User: The target is an acetyltransferase (GNAT) family protein from Eubacteriales: MKKHINNREDADMCKAVIGQVKKDGVRYITATHDTKNPRSGGVMEQLGMHYKYSYKEQWQPKDILVTFRMYQLNFDGQEDWVYKEYWDRYSVHFIETDV

The starting design is an antibody Fv, numbered sequentially along each chain: VH: EVQLVESGGGLVKPGGSLRLSCAASGYIYNTRVMHWVRQAPGKGLEWIGYINTVTGSAHYNEKFKTRFTISVDKAKNSAYLQMNSLRAEDTAVYYCTRIEQFKNTLAYWGQGTLVTVSS VL: DIQMTQSPSSLSASVGDRVTITCRASEDIYKELAWYQQKPGKVPKLLIYDASRLLTGVPSRFSGTGSGTDYTLTISSLQPEDVATYFCQQSFNLPWTFGQGTKLEIK

A model of the two together, with the target as the first chain:
């Protein structure tokens, strides 16, 4: 019921996939990107997705802290419903005001 | 602090119309939608519909779609429920409500405004 | 539309009793269920979201559980201030629907 979009995907190709996912009755989709790859956010916005929140994930074995932005598009008319798995999983999470 | 205040309730005859207002104040992060919910005296709760306060797009419980219209005035930070062709069964306290983000459920409730439909 | 059936409709219990209220959905709602408390003459107050998560400031004697179609609100030791009507609500599909309520009294 959810997908992660790579930062290099063609927006037109992604729109076709999203259209098919909506026709299949999927309630919502999510996508995340590393903030070091900001172009991915622009693609997500072009696809109609909206930024919801950010979180930091600790990557092993180097103990590297990576910041992700989570975007969401709801198909079921529940526009304020937020997929919060990453918010709940990662203790460092926040809302950016300039995204 | 989020505050919601409903107004415009009162006594109206069957077949009449009434417009309710919901004034919002306080800071509301990352949610766009305001809901209307009603409760007949001594009865349960009933979801009427919502409006996206940014886009003005409204969505309705099919039960009310033909008689009720939800609108927004962004300049006044207010939403409205226009009720037409009122019936006795529309007698209720009407609430405006909002989701608290990350709880995905109605956490902010106004005090309600009473609508009485009686001849 | 998803129908929510609460049981019992009313309940009388003594202070200190364990109280259980059930809520059944007509189809799977994937734990997208809230419980509300409405004290006499007051507005509804959210107690529990996501079936089992307690809102900050709600006493720990309240708990929620369930999955699929069957959900339960429990008060582990009833207190006099818990006199209220309790409602469940599903938020999985529009229109959002509420249970009919359970009126809880002390006797």
């Amino acid at each position: 019921m959810k997908k992660h979009i790579n930062n290099r995907e063609d927006a037109d190709m992604c729109k076709a996939v999203i259209g098919q996912v909506k026709k299949d009755g999927v309630r919502y989709i999510t996508a995340t990107h590393d903030t070091k790859n900001p172009r991915s956010g622009g693609v997500m916005e072009q696809l109609g997705m909206h930024y919801k929140y950010s979180y930091k994930e600790q990557w092993q074995p180097k103990d590297i802290l990576v910041t992700f932005r989570m975007y969401q598009l709801n198909f079921d008319g529940q526009e304020d419903w937020v997929y919060k798995e990453y918010w709940d999983r990662y203790s460092v999470h926040f809302i950016e005001t300039d995204v | 602090e989020v505050q919601l205040v409903e107004s415009g309730g009162g006594l109206v005859k069957p077949g009449g119309s009434l417009r309710l207002s919901c004034a919002a104040s306080g800071y509301i992060y990352n949610t766009r939608v305001m809901h209307w919910v009603r409760q007949a005296p001594g009865k349960g709760l009933e979801w009427i519909g919502y409006i996206n306060t940014v886009t003005g797009s409204a969505h309705y419980n099919e039960k009310f779609k033909t008689r009720f219209t939800i609108s927004v005035d962004k300049a006044k930070n207010s939403a409205y429920l226009q009720m037409n062709s009122l019936r006795a069964e529309d007698t209720a306290v009407y609430y405006c409500t909002r989701i608290e983000q990350f709880k995905n459920t109605l956490a902010y409730w106004g005090q309600g405004t009473l609508v009485t439909v009686s001849s | 539309d998803i129908q929510m059936t609460q049981s019992p409709s009313s309940l009388s219990a003594s202070v200190g009793d364990r109280v259980t209220i059930t809520c059944r959905a007509s189809e799977d709602i994937y734990k997208e269920l809230a419980w509300y408390q409405q004290k006499p003459g007051k507005v509804p107050k959210l107690l529990i979201y996501d079936a089992s998560r307690l809102l900050t400031g709600v006493p720990s004697r309240f708990s929620g559980t369930g999955s699929g179609t069957d959900y339960t609100l429990t008060i582990s030791s009833l207190q006099p201030e818990d006199v209220a009507t309790y409602f469940c609500q599903q938020s999985f599909n529009l229109p959002w629907t509420f249970g009919q309520g359970t009126k809880l009294e002390i006797k």

How does it sit on the target?

Model: Mostly along the target's G77 to K84. Heavy CDR-H1 and CDR-H2 meet the acidic E79 and D80, while heavy F102 in CDR-H3 lies against target Y53, V82, K84, W87 and I95. Light CDR-L3 hydrogen-bonds to target R27 and Q78. All structures and outcomes here are computed, not measured in experiments.

User: How do heavy N30→T and light L94→Y change affinity?

Model: They are predicted to lower it sharply. In the parent sequence, the best design so far, heavy N30 grazes target I95 and light L94 rests on target G77 and Q78. The candidate has no reliable pose. Tyrosine may be too bulky there, but neither substitution is isolated.

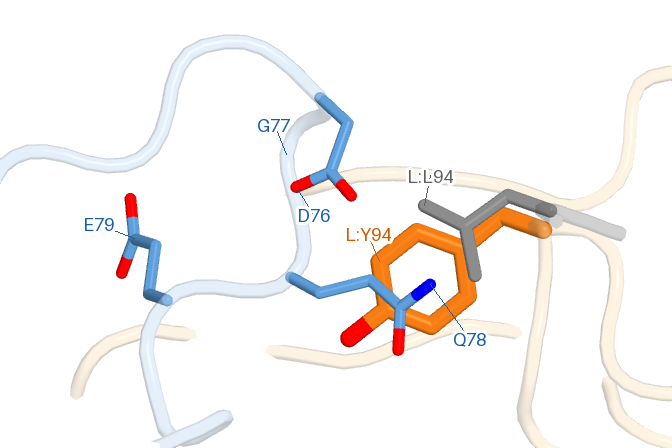
Light L94→Y beside target D76, G77, Q78 and E79, with the old side chain gray, the new one orange and the target blue. These views use one predicted model apiece and draw its polar contacts as dashes; some don't hold up in repeat predictions, and the text doesn't count them.

User: Is binding better after light W96→Y?

Model: Better, yes, by prediction, and this becomes the parent sequence. Both rings pack against target Q78 and hydrogen-bond to it, and heavy Y50 gains a hydrogen bond to target E79. The smaller ring may let its neighbors settle more closely.

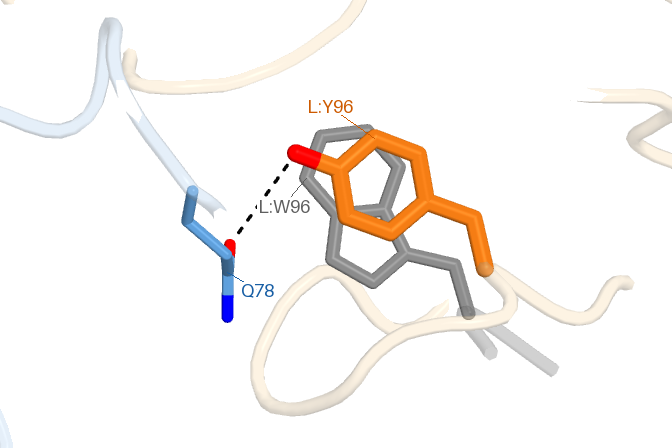
Light W96→Y with target Q78.

User: Is the candidate with heavy Y50→T and light F92→E better, worse or the same?

Model: About the same in predicted binding, so neither is kept. Threonine gives up heavy Y50's contacts with target G77 and E79. Light E92 trades packing on target R27 for a salt bridge, but light E32 loses its own bridge to that arginine. Gains and losses may cancel.

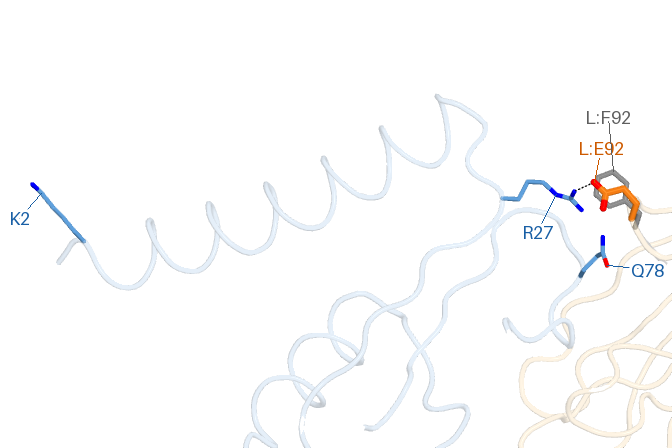
Light F92→E with target K2, R27 and Q78.

User: Does the candidate with heavy V33→S and A107→G retain less affinity than the parent sequence?

Model: No, it is predicted to hold more, and both carry forward. Heavy V33 in CDR-H1 packs on target E79 and D80. Serine keeps the backbone hydrogen bond to D80 and adds another, as suits a hydroxyl beside a carboxylate. Heavy 107 has no lasting contact either way, though an indirect contribution is possible.

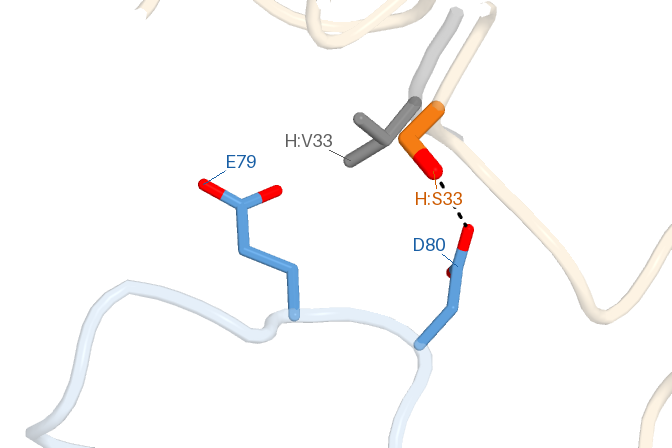
Heavy V33→S with target E79 and D80.

User: How does the candidate with heavy I28→T and K103→R stack up?

Model: Roughly level in the predictions, so the parent sequence stands. Neither residue at heavy 28 engages the target. In CDR-H3, heavy K103 only brushes target K84, and arginine finds no stable partner.

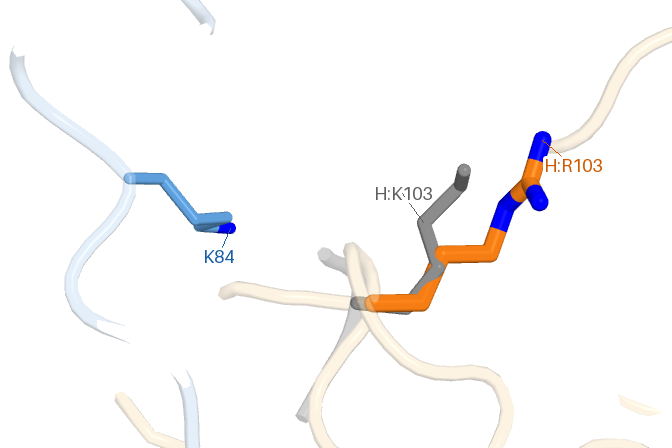
Heavy K103→R with target K84.

User: What do heavy I99→P and K103→R do to the bound state?

Model: The modelled bound state is stabilized, and both are kept. Proline packs on target D80 as isoleucine does. Heavy R103 now lies against target W81 and K84, pairs backbones with D80 and hydrogen-bonds to the V82 backbone. Heavy F102 also pairs backbones with V82. Since arginine makes no such contacts in the previous candidate, the rigid proline may be shaping CDR-H3 to fit.

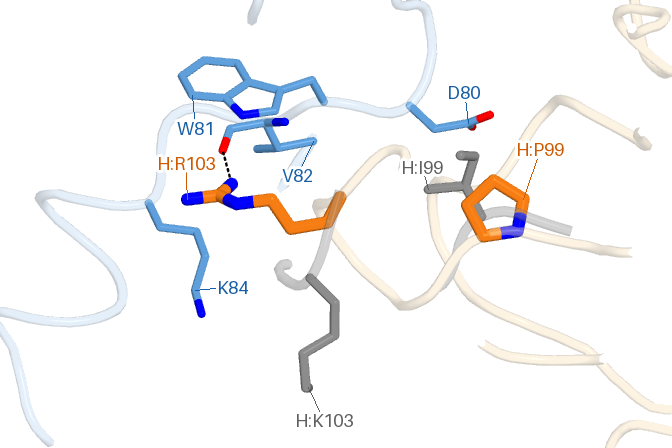
Heavy I99→P and K103→R with target D80, W81, V82 and K84, the old binder overlaid on the new pose.

User: How do heavy N30→F and Y50→M affect affinity?

Model: They probably lower it, by prediction, and are dropped. Heavy N30 now packs on target K52 and hydrogen-bonds to its backbone, and phenylalanine does neither. Heavy Y50 bonds to target G77 and E79, whereas methionine, lacking a hydroxyl, just skims D80. Either loss could matter.

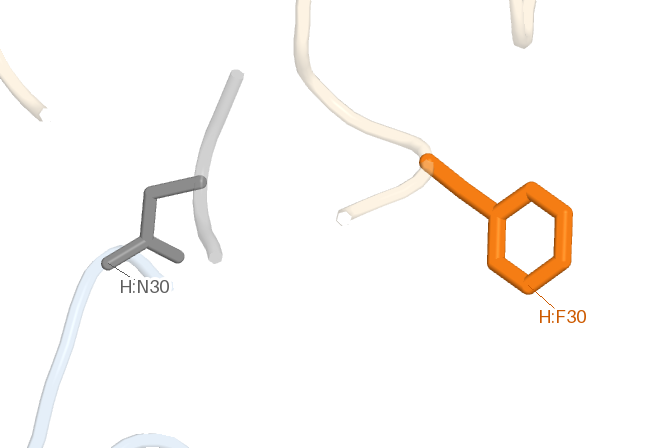
Heavy N30→F, with the old binder overlaid on the new pose and no target residue near enough to draw.

User: Is binding better after heavy N30→F and F102→W?

Model: No, it is predicted to be far worse. The parent sequence has heavy N30 on target K52 and heavy F102 in the largely hydrophobic patch around target Y53 and W87. This candidate has no dependable pose, so crowding by the larger rings is only a guess.

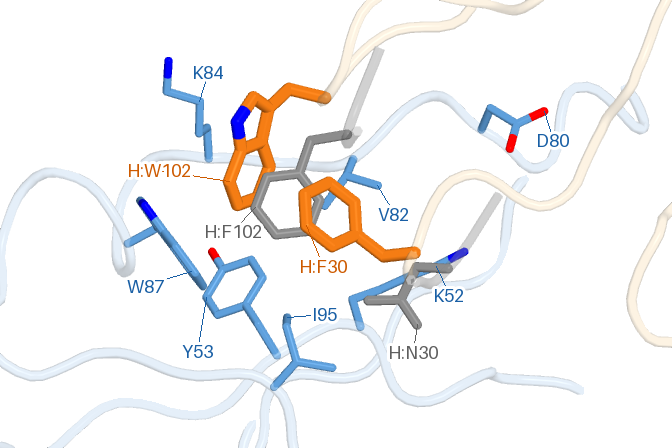
Heavy N30→F and F102→W with target K52, Y53, D80, V82, K84, W87 and I95.

User: Are heavy F102→G and R103→I better, worse or the same for binding?

Model: Much worse, as computed. Glycine gives up all the ring's packing, leaving a backbone hydrogen bond to target K84. Isoleucine hardly reaches K84 and loses arginine's contacts with target D80, W81 and V82. Together they appear to strip CDR-H3 of its main grip.

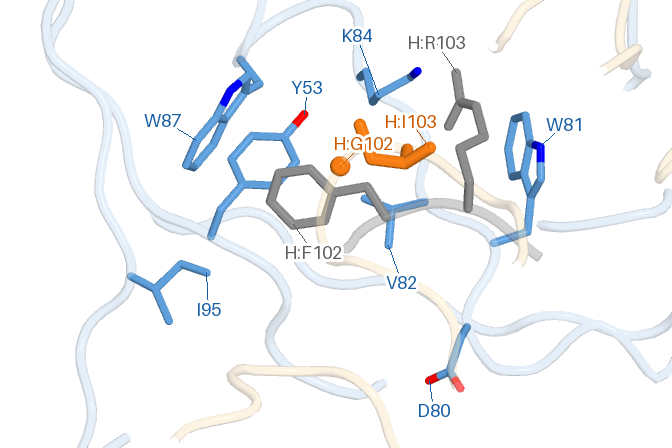
Heavy F102→G and R103→I with target Y53, D80, W81, V82, K84, W87 and I95.

User: Does the candidate with heavy F102→Y and N104→H retain less affinity?

Model: Yes, far less is predicted. Heavy N104 hydrogen-bonds to target Q78 and packs on W81, but the candidate yields no trustworthy pose to compare. A hydroxyl may suit heavy F102's hydrophobic patch poorly, or histidine may crowd N104's place.

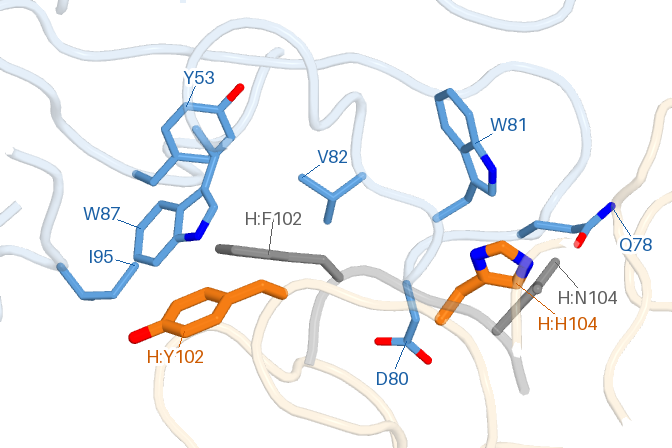
Heavy F102→Y and N104→H with target Y53, Q78, D80, W81, V82, W87 and I95.

User: How do heavy P99→V and light Y49→K compare with the parent sequence?

Model: They fall behind it in predicted binding. Valine still packs on target D80, but heavy R103 loses its backbone pairing there and sits near the like-charged target K84, perhaps reflecting a looser loop. Lysine also gives up the hydrogen bond from light Y49, a framework residue, to K84.

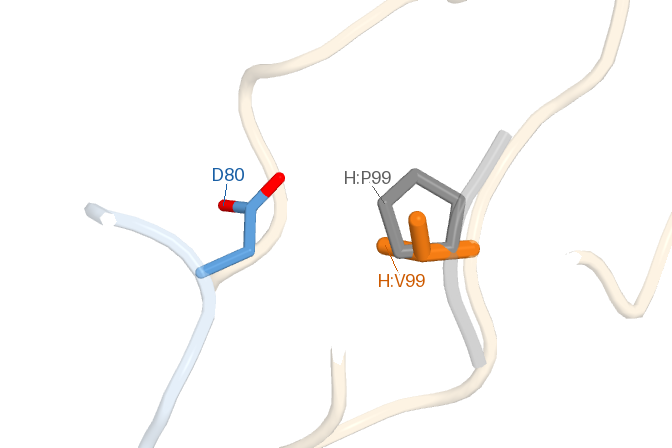
Heavy P99→V with target D80.

User: How would you characterize the impact of heavy F102→W alone on the bound state?

Model: It is strongly destabilized in the model. Tryptophan touches the same target residues as phenylalanine, so its own contacts don't explain this. However, heavy R103 loses its backbone pairing with target D80, and heavy N30 its bond to target K52. The larger ring may displace its neighbors.

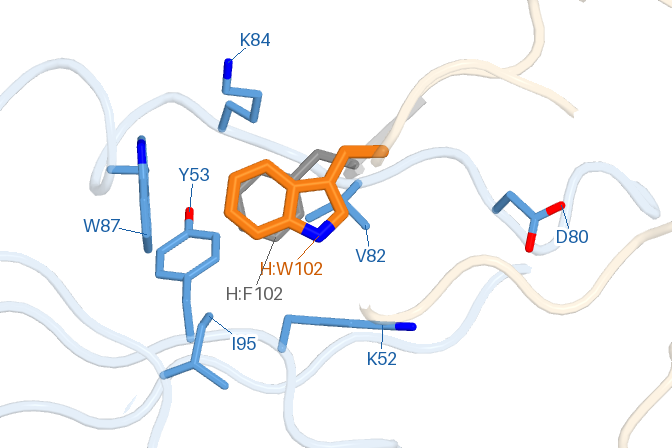
Heavy F102→W with target K52, Y53, D80, V82, K84, W87 and I95.

User: How do heavy Y29→F and light F92→Q change affinity?

Model: The prediction is that they lower it. Heavy Y29 rests on target I95 and T97, and phenylalanine holds neither. Light Q92 keeps the backbone bonds to target R27 and Q78 but loses the ring's packing on R27. Reduced packing at either site could be responsible.

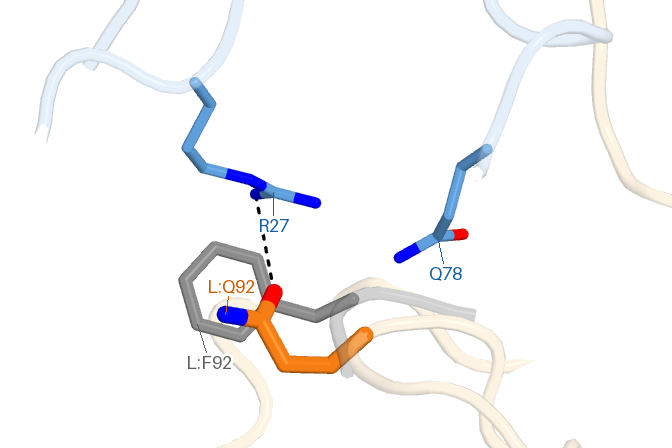
Light F92→Q with target R27 and Q78.

User: Is binding better after heavy Y29→L and Y50→L?

Model: No, it is expected to be much worse. Heavy L29 keeps target I95 but loses T97. Heavy L50 scarcely meets target G77 and cannot make tyrosine's hydrogen bonds to G77 and E79. Still, the earlier candidate with heavy T50 stays level without those bonds, so their loss may not be the whole explanation.

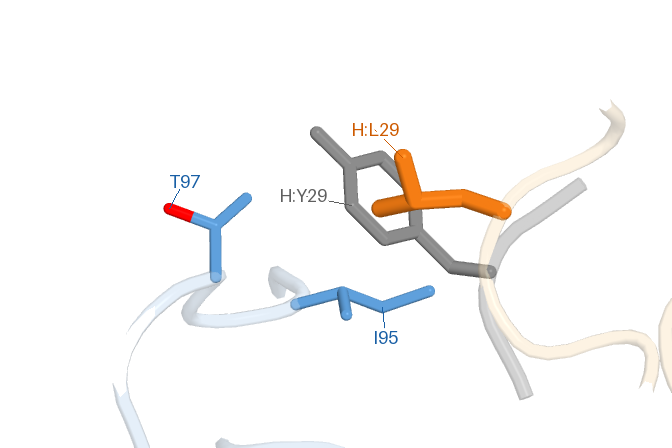
Heavy Y29→L with target I95 and T97.

User: Is the candidate with heavy R32→Y and light F92→W better, worse or the same?

Model: Better in the predictions, and it becomes the parent sequence. Light W92 keeps the contacts with target R27 and Q78, and its broader ring also reaches M1 and K2. Heavy Y32 gives up arginine's contacts with target H50 and D80, and heavy Y29 and N30 lose contacts too, while heavy H35 gains a hydrogen bond to D80. The added packing is a plausible cause, though the pair is not separated.

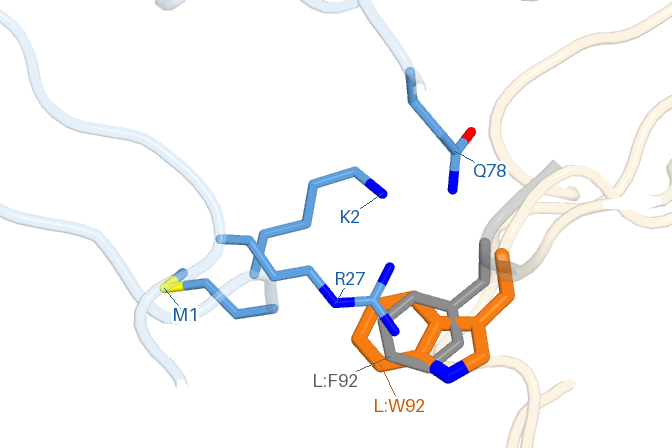
Light F92→W with target M1, K2, R27 and Q78.

User: Does heavy P99→R retain less affinity than the parent sequence?

Model: Yes, much less by prediction. Proline sits against target D80, and with arginine no credible pose emerges despite the complementary charge. The position, which also accommodates isoleucine and valine, may lack room for a long, charged side chain.

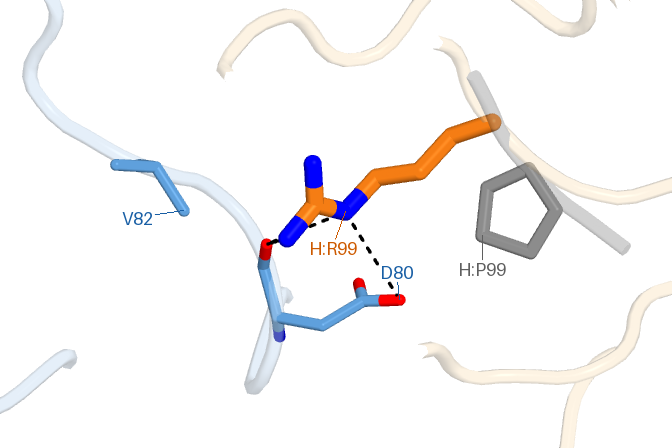
Heavy P99→R with target D80 and V82.

User: How does the candidate with heavy R103→Q and light E32→D stack up?

Model: Behind the parent sequence, as modelled. Glutamine only grazes target D80 and K84, losing arginine's packing and hydrogen bonds. In CDR-L1, light E32 packs on target W81, while the shorter aspartate forms a salt bridge with target K2 instead. That bridge apparently cannot offset the losses around W81.

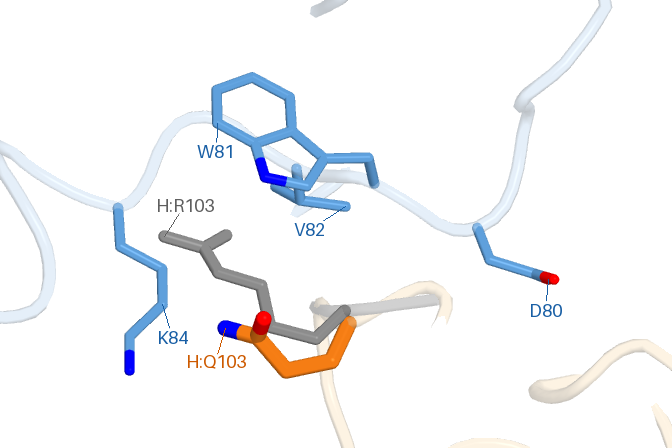
Heavy R103→Q with target D80, W81, V82 and K84.

User: Which design is best overall?

Model: The one carrying heavy R32→Y, V33→S, I99→P, K103→R and A107→G with light F92→W and W96→Y. It is predicted to bind far better than the start, with a confidently modelled interface.

Its sequence is: VH: EVQLVESGGGLVKPGGSLRLSCAASGYIYNTYSMHWVRQAPGKGLEWIGYINTVTGSAHYNEKFKTRFTISVDKAKNSAYLQMNSLRAEDTAVYYCTRPEQFRNTLGYWGQGTLVTVSS VL: DIQMTQSPSSLSASVGDRVTITCRASEDIYKELAWYQQKPGKVPKLLIYDASRLLTGVPSRFSGTGSGTDYTLTISSLQPEDVATYFCQQSWNLPYTFGQGTKLEIK

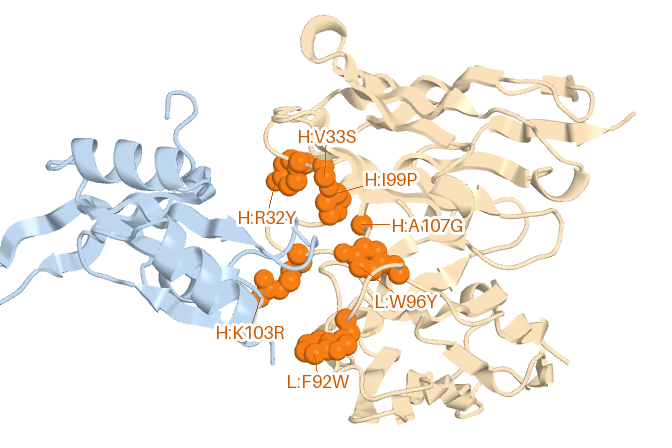
The whole final complex, with the target pale blue, the binder pale orange and side chains that differ from the start as orange spheres.

User: What does this target want from a binder?

Model: The predictions favor a CDR-H3 that pairs backbones with target D80 and V82. That means phenylalanine at heavy 102 in the patch around target Y53 and W87, arginine at heavy 103 across target W81 and K84, and a compact proline at heavy 99, which seems to position them.

They also favor hydrogen-bonding side chains along target Q78 to D80: light Y96 and heavy N104 for Q78, heavy Y50, N52 and H59 around E79, and heavy S33 and H35 for D80. A broad aromatic at light 92 covers target M1, K2 and R27, with light L94 resting on target G77 and Q78.

The clearest things to avoid are tryptophan at heavy 102 and arginine at heavy 99, each predicted to be very costly alone. Paired substitutions also argue, less firmly, against glycine or tyrosine at heavy 102, isoleucine or glutamine at heavy 103, and methionine or leucine at heavy 50.